User: My target is the B5 domain of the phenylalanine--tRNA ligase beta subunit from Thermus thermophilus: KPPEAIPFRPEYANRLLGTSYPEAEQIAILKRLGCRVEGEGPTYRVTPPSHRLDLRLEEDLVEEVARIQGYETIPL

The starting design is an 84-residue minibinder: MEELERAFYKLIKRTRLARIYFEQFMRLVNRLSGSEEFKREVLEVIEILAKDPKALERLERRYKNNPKMQKILKAVREILERMQ

The predicted pose of the binder on its target:
């Protein structure tokens, strides 16, 4: 059962996190995690690897981007 | 501390990001003061906001001469705006 693609918007991720991570860096992170990333933006279609049952919503991908970048980079 | 965490999650409507924000929030709280008295004041404020987020403006006025609480309230405002 292949997982369904999740819409992912790098600008939305930055808005939720209060960050300015470059779009290319966010996409590279998702690819490094094993996700298939299709599209040109501003909305991508991201298919997580089948073993990542925890990645089903856009916000799940946002958290993974934040985790890899380091939570300390999120401003308060 | 468990009470503060529970109130915080009620305030920001538990999402996967809530844990990230709680960790960053607690780093701020501990940086501002190590006292249990301060942490209990922060808890009271967060509990008020969890029940009535509109109280934020009143609390900002209540604490206008308290720089540490102003920083707490500013952080809460920022988180709530991001979660819009």
């Amino acid at each position: 059962k292949p997982p369904e693609a999740i819409p992912f918007r790098p600008e939305y991720a930055n808005r939720l996190l209060g960050t300015s991570y470059p779009e290319a860096e966010q996409i590279a992170i998702l690819k490094r995690l094993g996700c298939r990333v299709e599209g040109e933006g501003p909305t991508y279609r991201v298919t997580p690897p089948s073993h990542r049952l925890d990645l089903r919503l856009e916000e799940d991908l946002v958290e993974e981007v934040a985790r890899i970048q380091g939570y300390e980079t999120i401003p308060l | 501390m468990e009470e503060l965490e529970r109130a915080f999650y009620k305030l920001i409507k538990r999402t996967r990001l809530a844990r990230i924000y709680f960790e960053q929030f607690m780093r701020l709280v501990n940086r501002l003061s190590g006292s249990e008295e301060f942490k209990r004041e922060v808890l009271e404020v967060i509990e008020i906001l969890a029940k009535d987020p509109k109280a934020l403006e009143r609390l900002e006025r209540r604490y206008k001469n308290n720089p540490k609480m102003q920083k707490i309230l500013k952080a809460v405002r920022e988180i709530l705006e991001r979660m819009q």

How does it sit?

Expert: Every structure and outcome here is computed, with nothing measured. Binder helices 2 and 5 form the interface. Binder Arg16 makes salt bridges with target Asp54, Asp60, Glu63 and Glu64, and binder Arg19 also pairs with target Glu63. Binder Leu17, Ile20, Tyr21, Gln24, Ile79 and Arg82 cover a largely hydrophobic surface including target Leu16, Tyr71, Pro75 and Leu76. From here on, residues are the binder's unless marked as the target's.

User: What do L17I, I20L, Q24L and N66D do?

Expert: Computed binding goes up, making this the incumbent, the design that further trials build on. Ile17 and Leu20 keep their predecessors' contacts, and Asp66 lies off the interface. Position 24 trades hydrogen bonds to the backbone of target Tyr71 and Ile74 for packing against them. Burying that nonpolar surface may help, though no substitution is isolated.

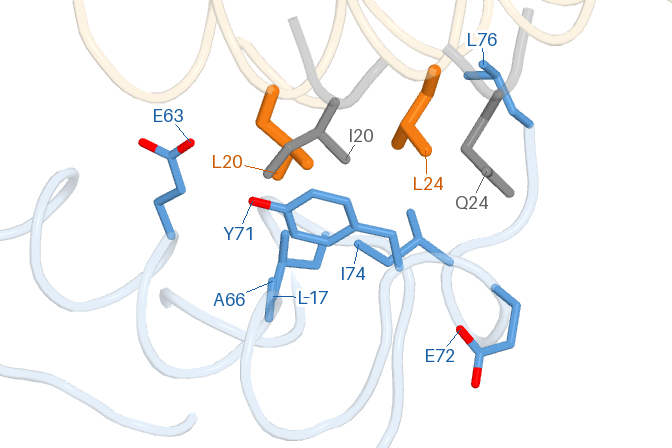
I20L and Q24L by target Glu63, Tyr71 and Ile74, with old side chains gray, new ones orange and target residues blue. Only one of the repeated predictions is pictured each time, with dashes for its possible hydrogen bonds; the text goes by what most predictions agree on, which may be fewer bonds.

User: What about E23D, L24I, I46M and A55K?

Expert: This trial underperforms in silico. Ile24 meets target Leu76 instead of Tyr71 and Ile74, and Arg19 loses its salt bridge. Isoleucine's branching near the backbone may fit less well. The other new residues make no lasting contact.

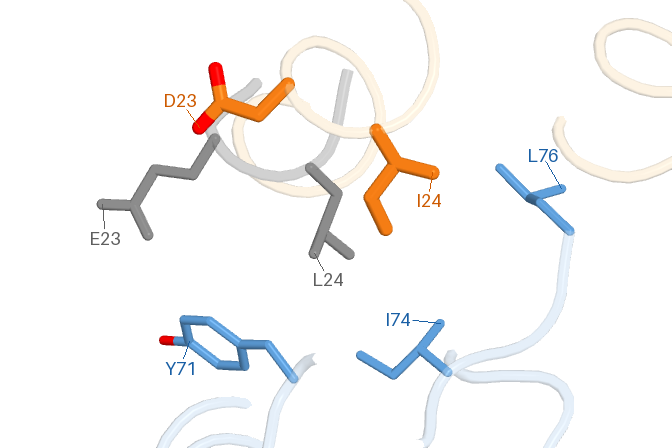
L24I and E23D with target Tyr71, Ile74 and Leu76.

User: And I17L, E23H, F25I and E47R?

Expert: Computed binding goes down. The binder shifts, position 17 moves from target Leu16 to Glu59 and Glu63, and Tyr21 loses its hydrogen bond to the target backbone. Acidic neighbors plausibly suit leucine poorly.

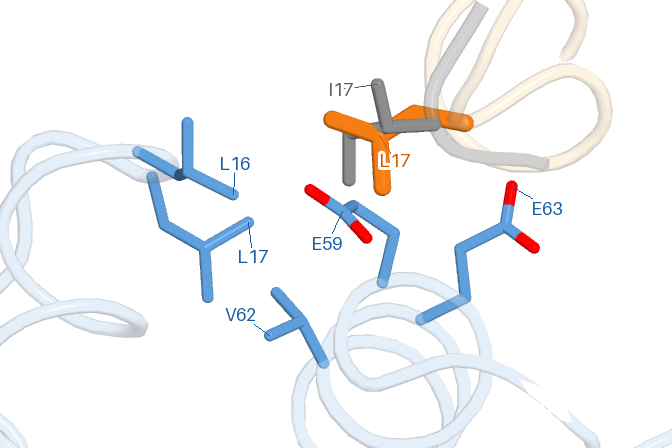
I17L with target Leu16, Glu59 and Glu63.

User: How do L20V, Y21F, L24Q and E78I fare?

Expert: They probably underperform in silico. Val20 and Gln24 reach more target residues, but Phe21 lacks the hydroxyl for hydrogen bonding to target Leu16's backbone, which may outweigh those gains.

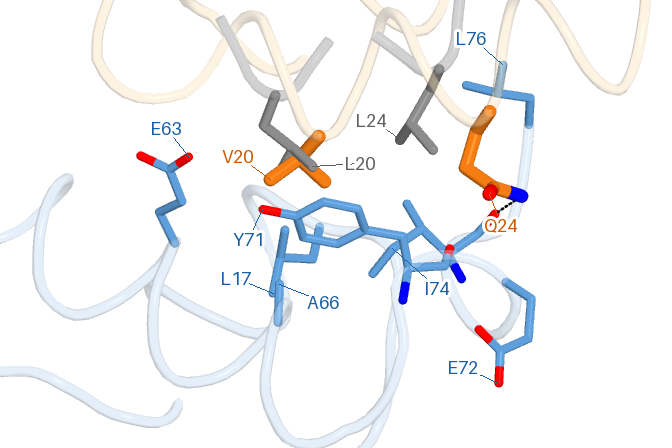
L20V and L24Q with target Ala66, Tyr71 and Ile74.

User: R14Y, Y21F, F25M and R27L?

Expert: Computed binding drops sharply, and the binder cannot be reliably placed. Arg14's salt bridge to target Glu59, Tyr21's hydrogen bond and Arg27's contact with target Tyr71 are all potentially costly losses.

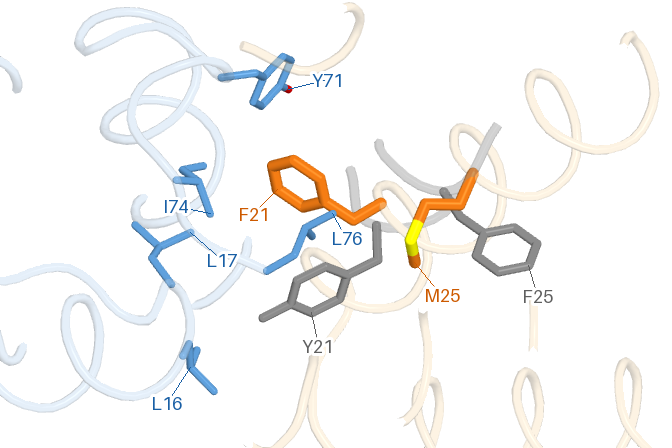
Y21F and F25M with target Leu16 and Leu76.

User: What happens with I17L, L20I, L24Q and F25I?

Expert: The design underperforms in silico. Three starting residues return, and Gln24 again hydrogen bonds to the target backbone. Several contacts are gained, so the contacts do not readily explain the decline.

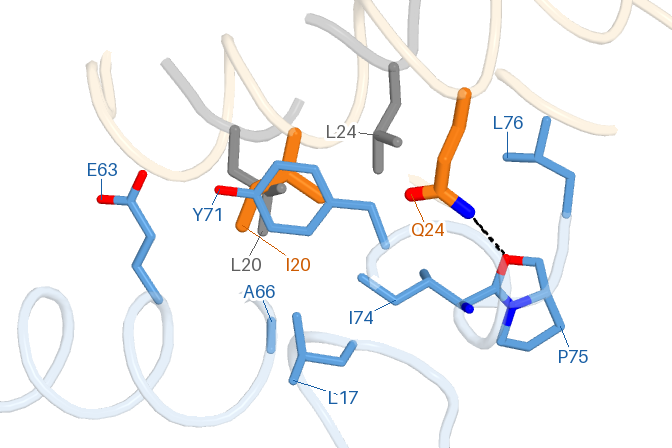
L20I and L24Q with target Tyr71, Ile74 and Pro75.

User: R14I, R16N, Y21V and L24F?

Expert: Computed binding goes far down, leaving no dependable pose. Neutral Ile14 and Asn16 cannot replace the salt bridges to target Glu59, Asp60 and Glu63, a likely contributor.

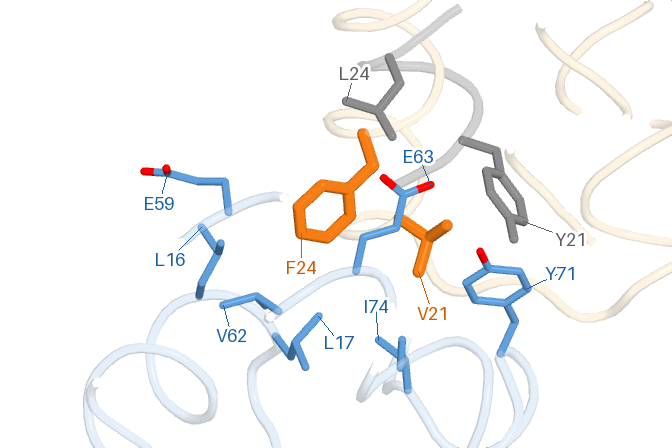
L24F and Y21V with target Leu16 and Tyr71, the old binder overlaid on the new pose.

User: And L20V, L24K, R27K and R31K?

Expert: Computed binding holds about level, so the incumbent stays. Lys27 gives up contact with target Tyr71, while Lys24 rests against target Ile74 and Leu76 and hydrogen bonds to nearby backbone. Gains and losses may cancel.

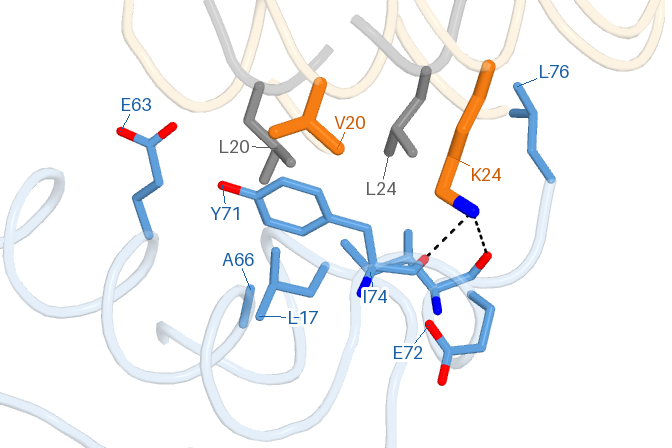
L24K and L20V with target Tyr71, Ile74 and Leu76.

User: What about R14Y, Y21M, R82Q and M83W?

Expert: They underperform badly in silico, with placement uncertain. In the incumbent, Arg82 lies across target Leu16, Leu17 and Gly18 and hydrogen bonds to target Pro75. Glutamine may be too short for that, although Arg14 and Tyr21 also go.

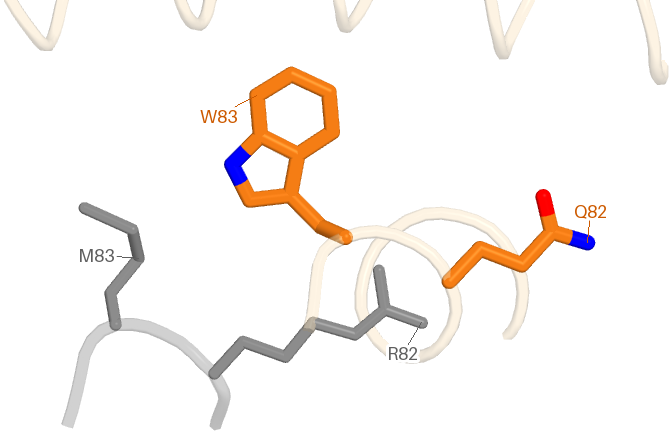
R82Q and M83W, the old binder overlaid on the new pose, with no target residue close enough to draw.

User: R16N, R19N, R27Y and R82W?

Expert: Computed binding falls steeply, and no clear pose emerges. Both arginines pairing with target Glu63 disappear along with Arg82, plausibly loosening both interface helices.

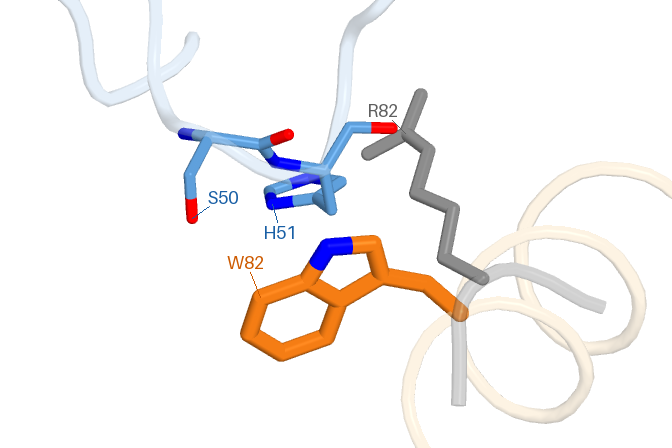
R82W with target Ser50 and His51, the old binder overlaid on the new pose.

User: How about R14H, L20I, F25I and M83R?

Expert: This trial greatly underperforms in silico and lacks a trustworthy pose. Phe25 and Met83 only graze the target, so a likelier cause is that short, mostly neutral histidine cannot maintain Arg14's links to target Tyr12 and Glu59.

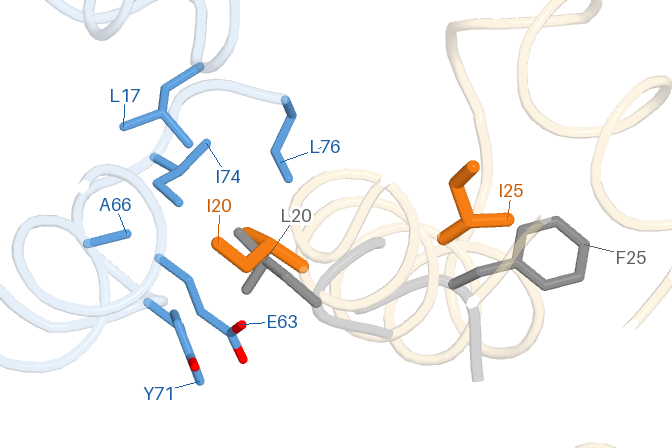
L20I and F25I with target Glu63, Tyr71 and Leu76.

User: R16A, L24V, R27L and R82W?

Expert: Computed binding plunges, leaving the arrangement unresolved. Alanine cannot pair with the target's acids, and rigid tryptophan may not follow Arg82's path to target Pro75.

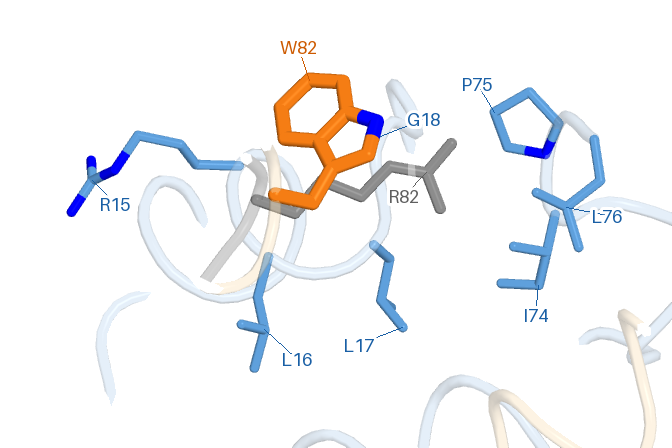
R82W with target Leu16, Gly18 and Pro75.

User: What do L4I, I12F, K13G and E81N do?

Expert: The design outperforms in silico and becomes the incumbent. None of these positions steadily touches the target, before or after, but Tyr21 gains a hydrogen bond to target Leu17's backbone. The benefit may be indirect, through the binder's own shape.

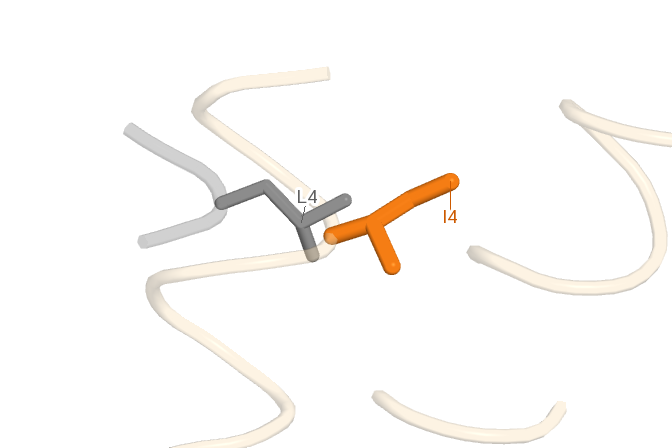
L4I, with no target residue close enough to draw.

User: T15S, L24K, R27K and R31E?

Expert: Computed binding is essentially unchanged, and the incumbent stands. Ser15 hydrogen bonds to target Glu59 and Lys24 to the target backbone, perhaps offsetting Arg16's lost hydrogen bond to target Asp54 and salt bridge to target Asp60.

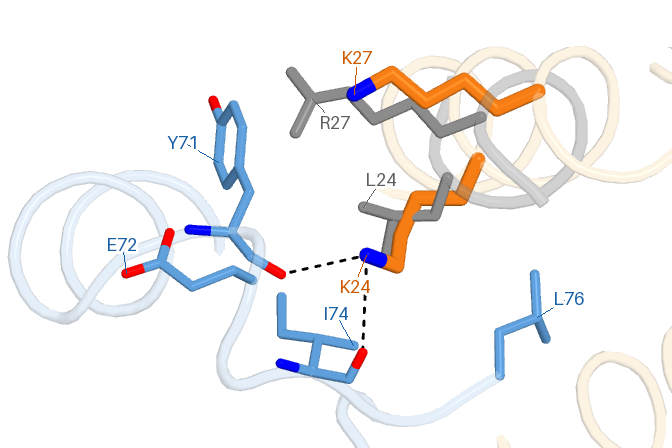
L24K and R27K with target Tyr71, Ile74 and Leu76.

User: And R16S, I17N, E23M and F25Y?

Expert: They underperform severely in silico, without a credible pose. Serine cannot reproduce Arg16's salt bridges, and polar Asn17 probably suits target Leu16 less than isoleucine does.

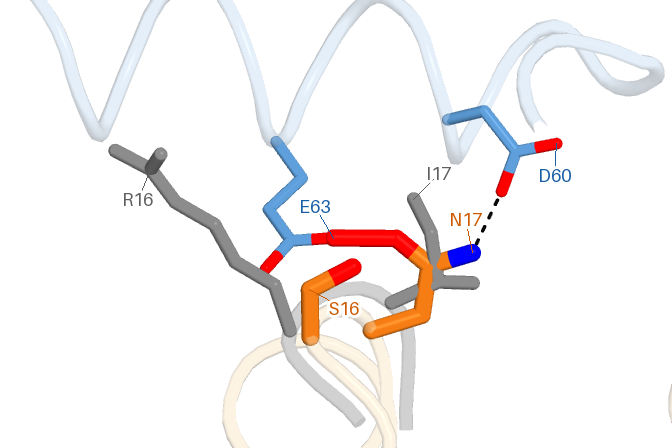
R16S and I17N with target Asp60 and Glu63, the old binder overlaid on the new pose.

User: I17L, L20I, E23H and L24Q?

Expert: Computed binding goes down markedly. All four positions still touch the target, but Tyr21 loses its bond to target Leu17, and Arg82 its packing against target Leu16 and Pro75. Changes on helix 2 may therefore disturb helix 5 too.

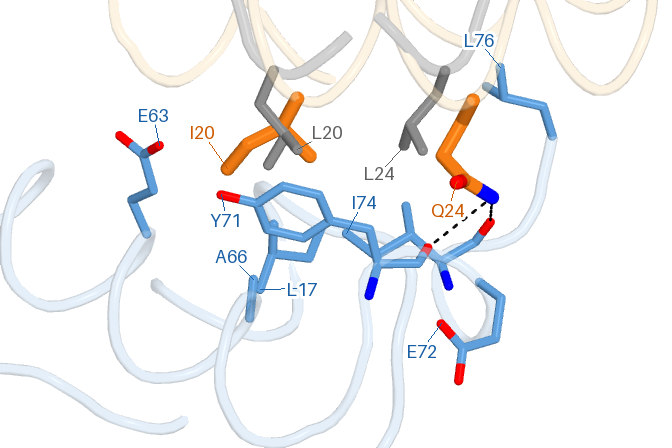
L20I and L24Q with target Glu63, Tyr71 and Ile74.

User: What about I4L, T15K, L20I and I79L?

Expert: This set underperforms in silico. Lys15 leans on target Glu59, Ile20 swaps target Tyr71 for Leu17 and Glu63, and Leu79 stays against target Leu76. Arg16 loses its salt bridge to target Glu63 and hydrogen bond to target Asp54, which may contribute.

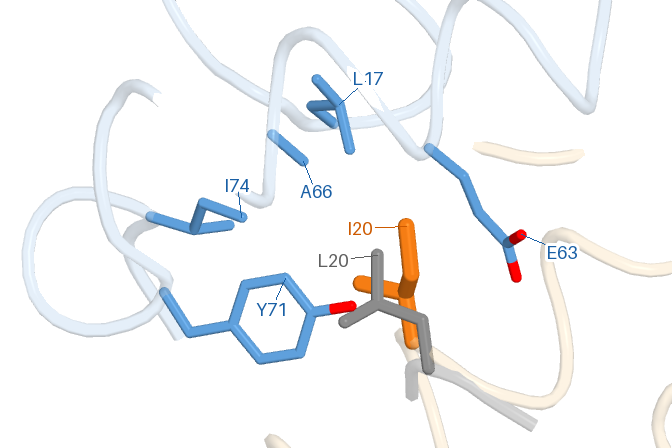
L20I with target Leu17, Glu63 and Tyr71.

User: T15G, E23G, R31E and R58E?

Expert: Computed binding goes up, giving a new incumbent. Position 15 still just brushes target Glu59, Gly23 drops a contact with target Tyr71, and both new glutamates lie off the interface. The contacts leave this gain unexplained.

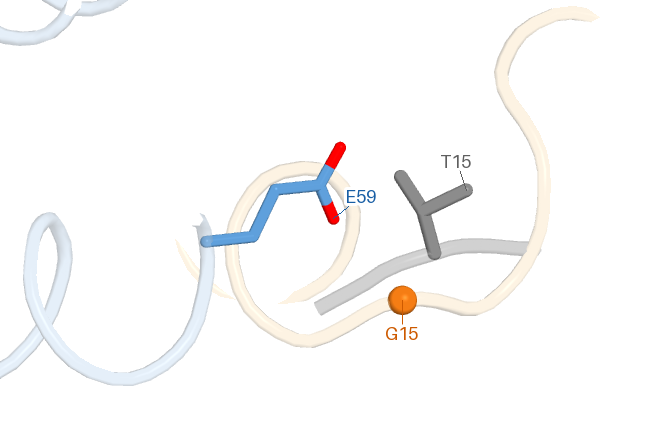
T15G with target Glu59.

User: And I17L, L24W, I79E and R82L?

Expert: They underperform heavily in silico, with no reliable placement. Glu79 puts a charge where isoleucine meets target Leu76, and leucine's side chain cannot supply Arg82's hydrogen bonds. Either could be costly.

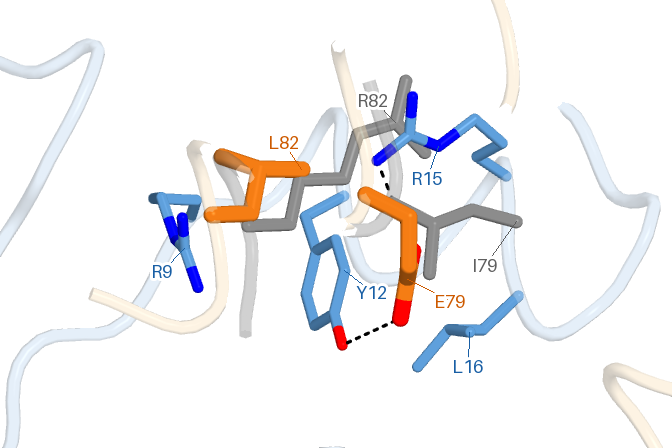
R82L and I79E with target Tyr12, Arg15 and Leu16, the old binder overlaid on the new pose.

User: Which design comes out best?

Expert: The incumbent far outperforms the start in silico, with moderate confidence in its predicted interface. It carries L4I, I12F, K13G, T15G, L17I, I20L, E23G, Q24L, R31E, R58E, N66D and E81N.

Its sequence is: MEEIERAFYKLFGRGRIARLYFGLFMRLVNELSGSEEFKREVLEVIEILAKDPKALEELERRYKNDPKMQKILKAVREILNRMQ

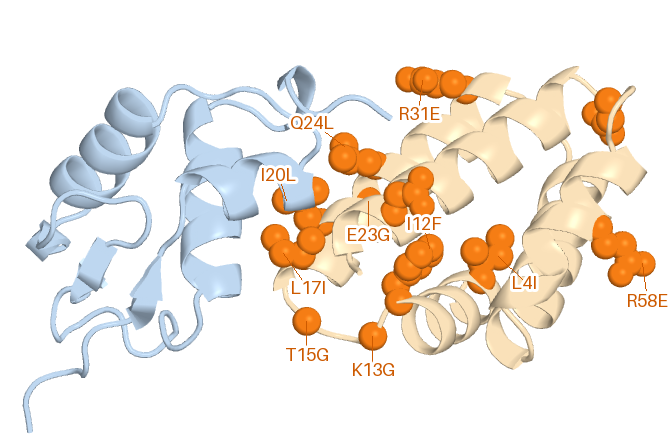
The final complex, with the target pale blue, the binder pale orange and side chains that differ from the start as orange spheres.

User: What does this target want from a binder?

Expert: The predictions favor arginines flanking a hydrophobic center. Arg16 engages target Asp54, Asp60, Glu63 and Glu64, while Arg82 hydrogen bonds to the backbone of target Leu17 and Pro75. Between them, they favor Ile17 against target Leu16 and Val62, Leu20 and Leu24 over target Tyr71 and Ile74, Tyr21 bonding to the target backbone, and nonpolar Ala75 and Ile79 against target Leu76. Lysine appears tolerated at position 24.

They argue against replacing Arg14, Arg16 or Arg82, since every trial doing so loses a dependable pose. Replacing Tyr21, making position 17 or 79 polar, or restoring Leu17, Ile20 or Gln24 also accompanies lower computed binding. Because the substitutions come in groups, each of these preferences remains an inference.